User: The target is Protein C10 from Microgastrinae: MASVTTFNADTAKAALNDVLLALNAPENVQKLSEAKESSGNEMMKMMQFIFPIVTQIQMDVIKKYGFSEGREGTIQFAQFIRTLEREDPEIARLHNQVRSYFLPSVASSPSAEASL

The starting minibinder is: QKKKEKKEKKLKLNKEFIERFAFFLIQLQEFIEDNGGSSGELRRAFRSLVRFYRKVVAAHKKKKKKAQ

Predicted complex (target, then binder):
Amino acid sequence: MASVTTFNADTAKAALNDVLLALNAPENVQKLSEAKESSGNEMMKMMQFIFPIVTQIQMDVIKKYGFSEGREGTIQFAQFIRTLEREDPEIARLHNQVRSYFLPSVASSPSAEASL
Amino acid sequence: QKKKEKKEKKLKLNKEFIERFAFFLIQLQEFIEDNGGSSGELRRAFRSLVRFYRKVVAAHKKKKKKAQ
Repeated sequence: MASVTTFNADTAKAALNDVLLALNAPENVQKLSEAKESSGNEMMKMMQFIFPIVTQIQMDVIKKYGFSEGREGTIQFAQFIRTLEREDPEIARLHNQVRSYFLPSVASSPSAEASL
Repeated sequence: QKKKEKKEKKLKLNKEFIERFAFFLIQLQEFIEDNGGSSGELRRAFRSLVRFYRKVVAAHKKKKKKAQ
């Protein structure tokens, strides 16, 4: 079980580094590359095709830090990271690296066109 | 038979999709705030997705009513 007193800046850095390691594993690089080809720079497609892959990888990693598997644990992890990163630039840097997998870089011109 | 349909999946307007969409929007909002915030294009993209999210929620409510 993750709590504020149990999950701290040190474990957040460890968790985010573990997430980045998993994202860079060869099998995941292949999946993400395919999803990126399907999505291009369209944010609706990134949300549909890239975000679920990243979220699942993150879920698998954060279990060992006490977060429940699924949506509830994922949201709780995100809330802890949001709080901790305001006070710790290294956590913010690592978190940005994770987010860059499913969100556009600042240098890109994103498309958020919704198709029905 | 229809392998291409796996890549071109129709949007399923269920609770799980709506929750994932909402969570994605929160991540995008925080990203915009954190990254020097104010590219006009990125903010416009965010607003567009919020409008679409509202349509998805409304459509889900209609679908839920119909299924009851």

Every structure and every effect on binding discussed here comes from prediction rather than measurement.

What happens in the first trial, with binder mutations F17→K, E30→G and F52→A?

Advisor: The set is predicted to be very harmful, leaving no reliable pose. In the starting design, helix 2 places F17 against target M47 and E30 in a salt bridge with target R82, while F52 on helix 3 touches target M44 and A114. Stripping hydrophobic surface and a charge pair together may be too much.

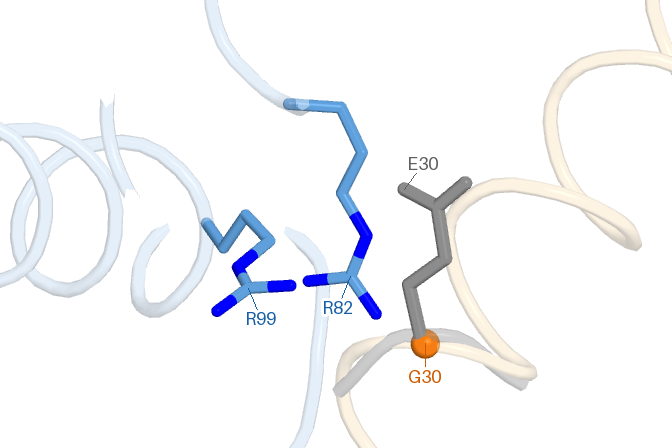
E30→G overlaid on the earlier pose near target R82 and R99, with the old side chain gray, the new orange and target residues blue. In every panel, a dashed line is a polar contact in that particular model; only those that persist from model to model count as bonds in the text.

User: What about E19→V, F31→I and F52→L?

Advisor: The modelled interaction gets much weaker, and the binder's placement becomes uncertain. On helix 2, E19 pairs with target R71, and F31 lies against target R99, L103 and V106. Valine cannot form that salt bridge, and isoleucine and leucine may cover less than the rings they replace.

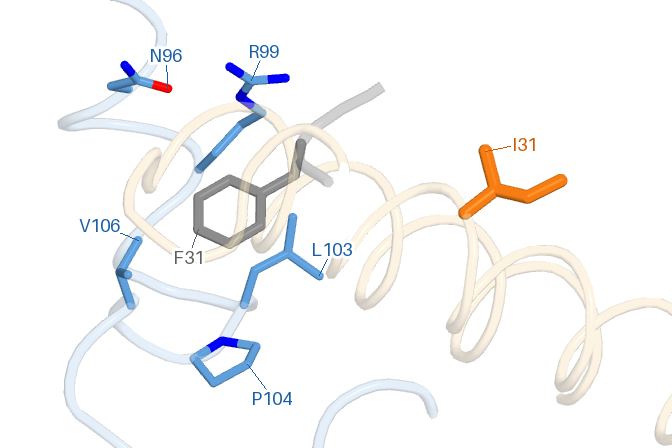
F31→I overlaid on the earlier pose near target R99, L103 and V106.

User: And F17→L, F23→L and F52→Y?

Advisor: These are predicted to be strongly deleterious, with no dependable pose. F23 on helix 2 normally contacts target F51, T74, I75 and A78. All the replacements retain hydrophobic character, so shape may matter, but no single mutation can be blamed.

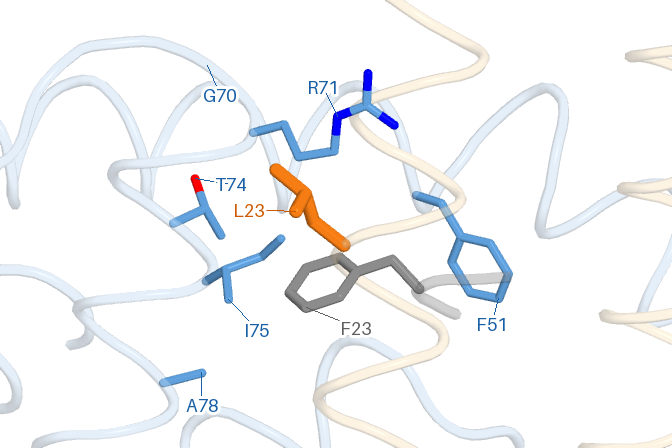
F23→L with target F51, T74, I75 and A78.

User: How do K7→M, F21→V and F52→I fare?

Advisor: The modelled interaction gets weaker. Position 7 on helix 1 has no stable target contact either way. V21 on helix 2 keeps target M47 but loses M44, and I52 keeps target M44 but loses A114, suggesting that the smaller side chains lack reach.

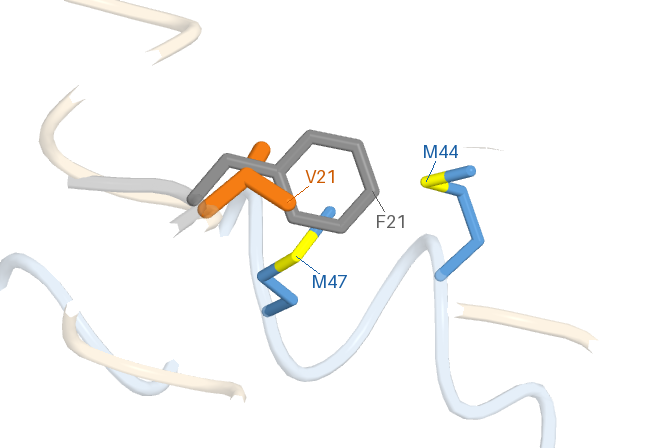
F21→V with target M44 and M47.

User: What comes of L11→Y, E19→F and F23→L?

Advisor: The combination is predicted to be beneficial and becomes the working design. On helix 1, Y11 rests against target M44 and Q48, which leucine only grazed. F19 trades its salt bridge for packing on target R71, T74 and I75, while L23 retains only target F51. The new ring thus seems to take over surface that F23 covered. Binder E16 now pairs with R71, and binder Q27 gains hydrogen bonds to target H95 and R99.

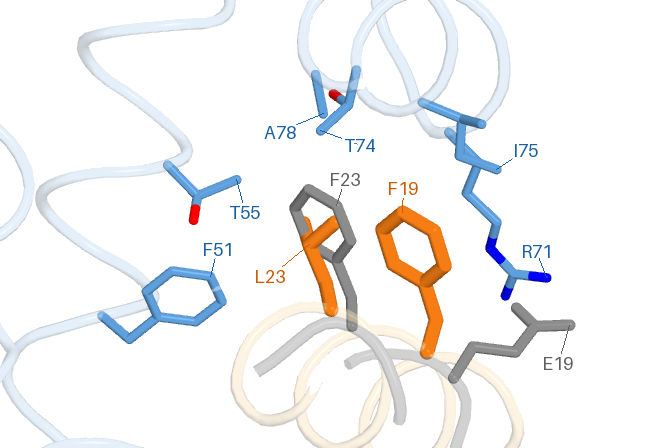
F23→L and E19→F with target F51, R71, T74 and I75.

User: What do K15→L, F24→W and L49→D do?

Advisor: They make the modelled interaction far weaker. On helix 2, L15 loses a marginal contact with target R71, while W24 keeps target M47, F51, F102 and L103 and adds M43 and M46. On helix 3, L49 lay against target M43 and M44, but aspartate only brushes M44. Binder Q27 and E30 also lose polar links to target R99. A charge beside methionines, or crowding by tryptophan, could explain the result.

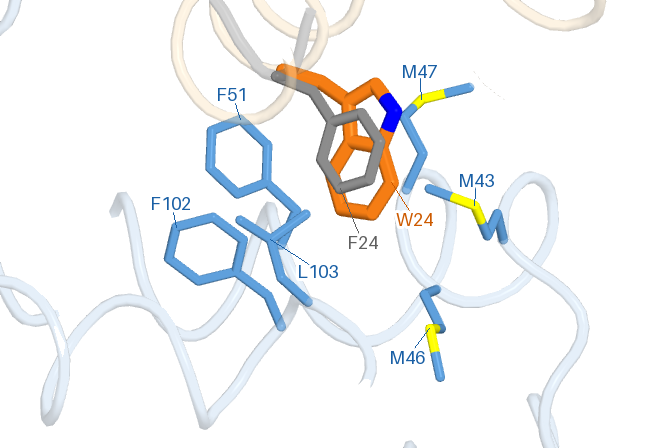
F24→W with target M43, M46, M47, F51, F102 and L103.

User: What about Y11→I, Q27→K and L49→F?

Advisor: This trial is predicted to be very harmful and yields no trustworthy pose. Q27 on helix 2 touches target F51 and F102 besides making its hydrogen bonds. Lysine would bring positive charge near target R99, though the reshaped side chains at 11 and 49 may also contribute.

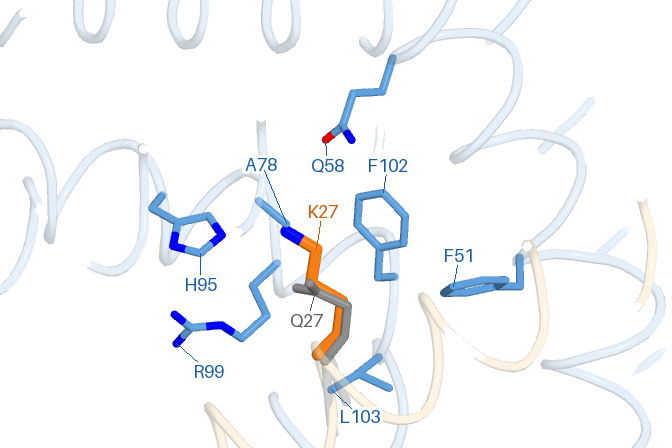
Q27→K with target F51, H95, R99 and F102.

User: And K15→L, R20→L and F24→R?

Advisor: The modelled interaction weakens sharply, with no settled pose. R20 on helix 2 normally lies against target P52. Arginine at 24 would put a charge into a hydrophobic patch, a plausible but unisolated cause.

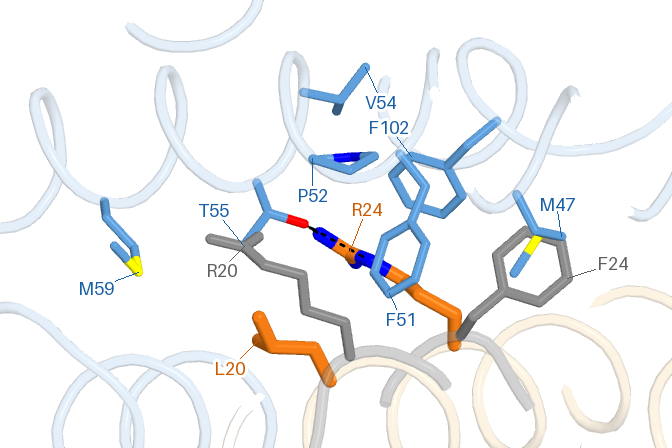
F24→R and R20→L with target M47, F51, P52 and F102.

User: How about D34→W, S39→A and L49→D?

Advisor: These are predicted to be highly deleterious, leaving the pose unresolved. Tryptophan removes the salt bridge from D34 on helix 2 to target R82, and aspartate again replaces a hydrophobic contact at 49. S39 on helix 3 only skims target V106, so it probably matters less.

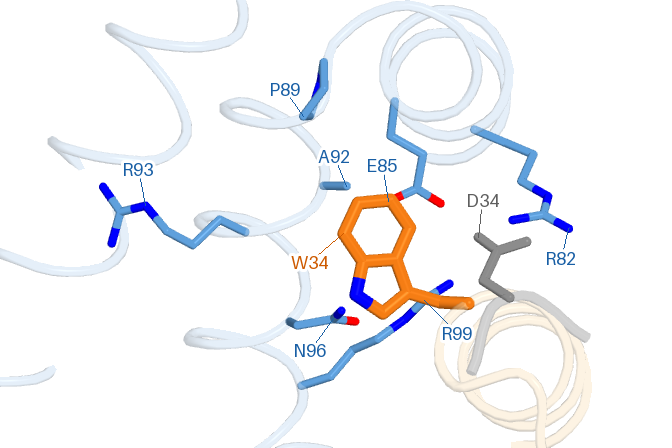
D34→W overlaid on the earlier pose near target R82, E85 and R99.

User: What follows from K10→R, A45→V and L49→S?

Advisor: The set is predicted to be harmful. R10 on helix 1 gains contact with target F49, and V45 on helix 3 sits more firmly against target M43. Binder S49, however, scarcely reaches target M43 and M44, and that loss may outweigh the gains.

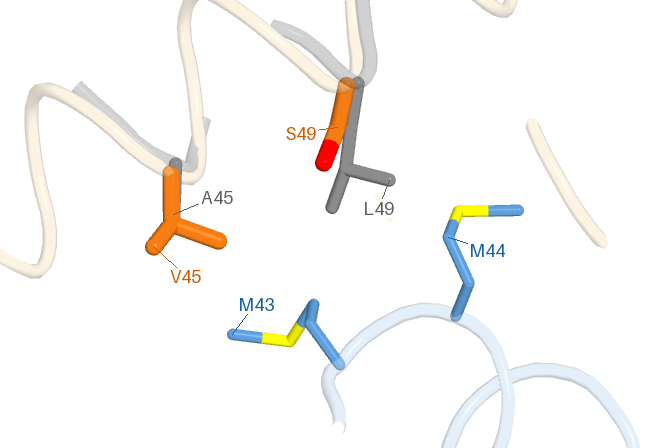
L49→S and A45→V with target M43 and M44.

User: And L23→Y, L28→T and D34→E?

Advisor: The modelled interaction becomes much weaker, and no credible pose emerges. L28 on helix 2 contacts target M43 and L103, which should suit leucine better than the smaller, polar threonine. Tyrosine adds bulk near target F51, and glutamate preserves the charge at 34 but changes its reach.

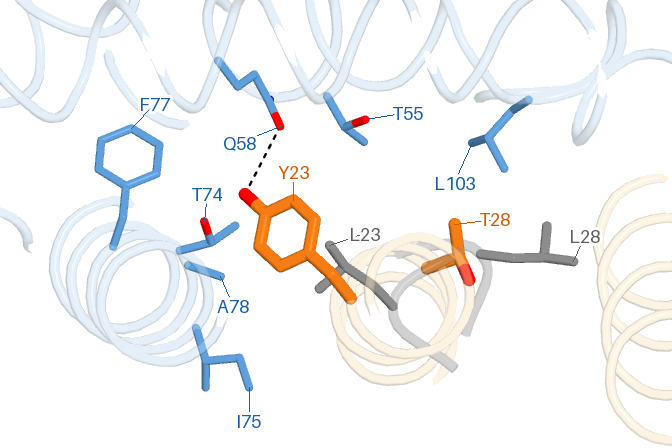
L23→Y and L28→T with target T74, I75, A78 and L103.

User: What about S38→K, S39→A and F52→A?

Advisor: Together they are predicted to be helpful and are carried into the working design. Position 38, in the loop between helices 2 and 3, goes from no lasting contact to touching target V106, probably through lysine's long hydrocarbon stem. Binder N35 also meets V106, while A39 still only grazes it. A52 largely gives up target M44, so that ring appears dispensable here. Binder Q27 and E30 lose their polar links to target R99.

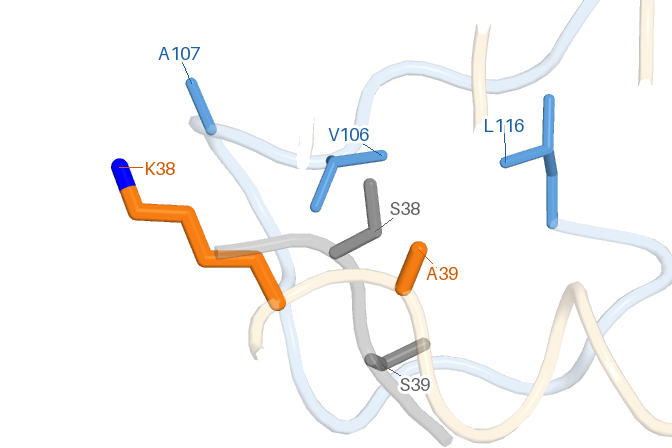
S38→K and S39→A with target V106 and A107.

User: How do R20→K, F21→L and D34→F do?

Advisor: They are predicted to be very harmful, with no convincing pose. D34 in the working design pairs with target R82 and R99, which phenylalanine cannot do. The shorter side chains at 20 and 21 may also loosen contact with target P52, M44 and M47.

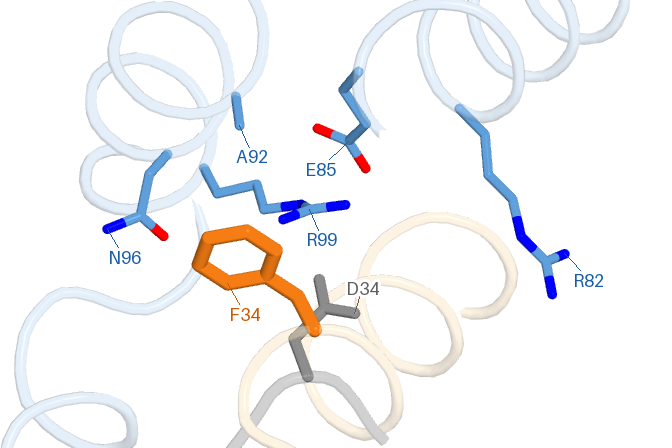
D34→F with target R82, E85 and R99.

User: And F21→M, E30→Y and E41→V?

Advisor: The modelled interaction gets far weaker. M21 still touches target M44 and M47, Y30 contacts target R82 without the salt bridge, and V41 on helix 3 loses a faint contact with target A112. Binder Q27 shifts its hydrogen bond from target H95 to R99. These modest changes do not explain so large a drop.

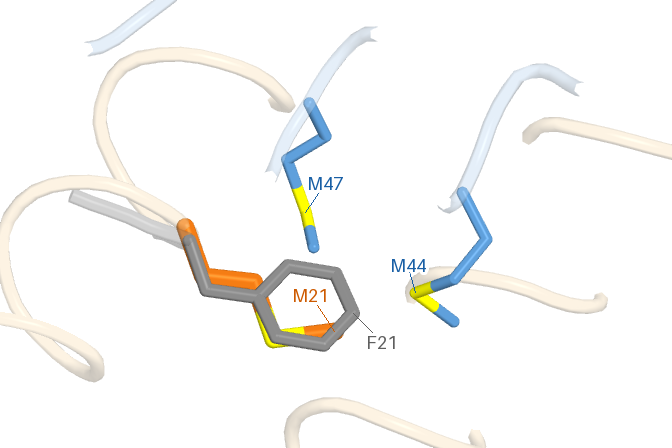
F21→M with target M44 and M47.

User: What of Y11→W, F19→Y and E41→D?

Advisor: The trio is predicted to be strongly deleterious, leaving the binder without a reliable placement. Y11 no longer touches the target consistently in the working design, and E41 hardly does. A hydroxyl at 19 might fit poorly against target R71, T74 and I75, but the cause is unclear.

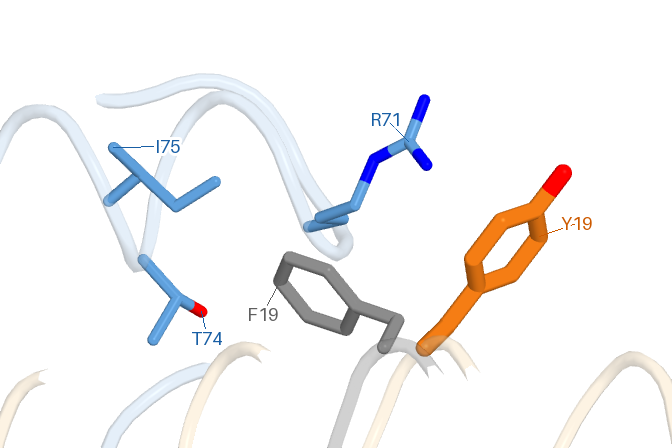
F19→Y with target R71, T74 and I75.

User: What happens with E16→T, E30→N and L42→H?

Advisor: The modelled interaction gets stronger, and this becomes the working design. On helix 2, T16 gives up the salt bridge to target R71, and N30 stays against target R82 without a charge pair. On helix 3, H42 keeps leucine's contacts with target M43 and P104, adds V106 and hydrogen bonds to the P104 backbone. Binder A45 also settles against M43. Histidine's ability to both pack and hydrogen bond may drive the gain, though it is not tested alone.

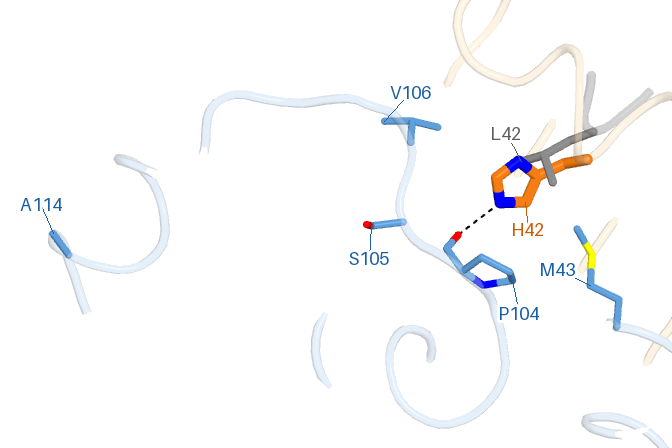
L42→H with target M43, P104 and V106.

User: And K7→D, F21→M and N35→Y?

Advisor: These are predicted to be harmful. D7 stays clear of the target, and Y35 on helix 2 touches target V106 as asparagine did. M21 keeps target M47 but loses M44, a possible cause, since every trial replacing F21 fares worse.

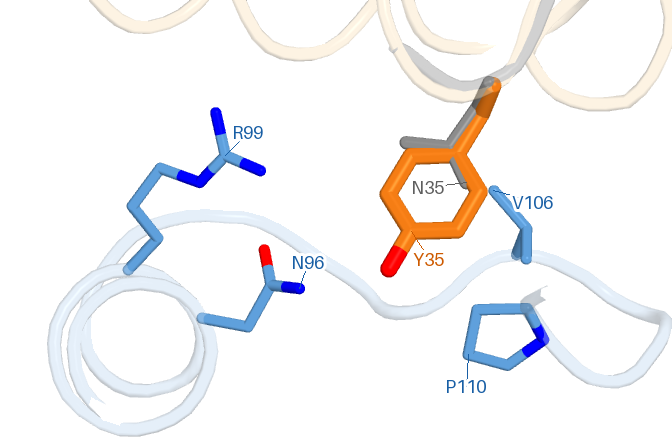
N35→Y with target R99 and V106.

User: Which design is best overall, and what does this target want?

Advisor: The best carries L11→Y, E16→T, E19→F, F23→L, E30→N, S38→K, S39→A, L42→H and F52→A. Its interface is confidently modelled, and its predicted interaction is much stronger than at the start.

Its sequence is: QKKKEKKEKKYKLNKTFIFRFALFLIQLQNFIEDNGGKAGEHRRAFRSLVRAYRKVVAAHKKKKKKAQ

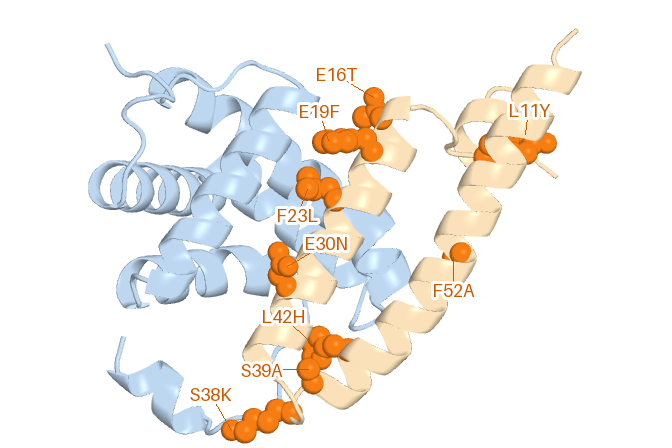
The final complex, with the target pale blue, the binder pale orange and side chains changed from the start as orange spheres.

The predictions favor a hydrophobic face on helix 2: binder F17, F21, L23, F24, L28 and F31 against target M43, M44, M47, F51, F102, L103 and V106, with F19 covering target R71, T74 and I75. Binder Q27 supplies an uncharged side chain beside target F51 and F102, while E33 pairs with target R82 and R86, and D34 with R82 and R99. Binder K38 and H42 engage the target's P104–V106 loop, and L49 covers target M44.

The salt bridges from binder positions 16, 19 and 30 appear expendable, as does the ring at 52. The predictions argue against replacing binder F21, F24, D34 or L49, especially by placing charge against the hydrophobic patch. Because the mutations come in groups, each preference for a single position remains an inference.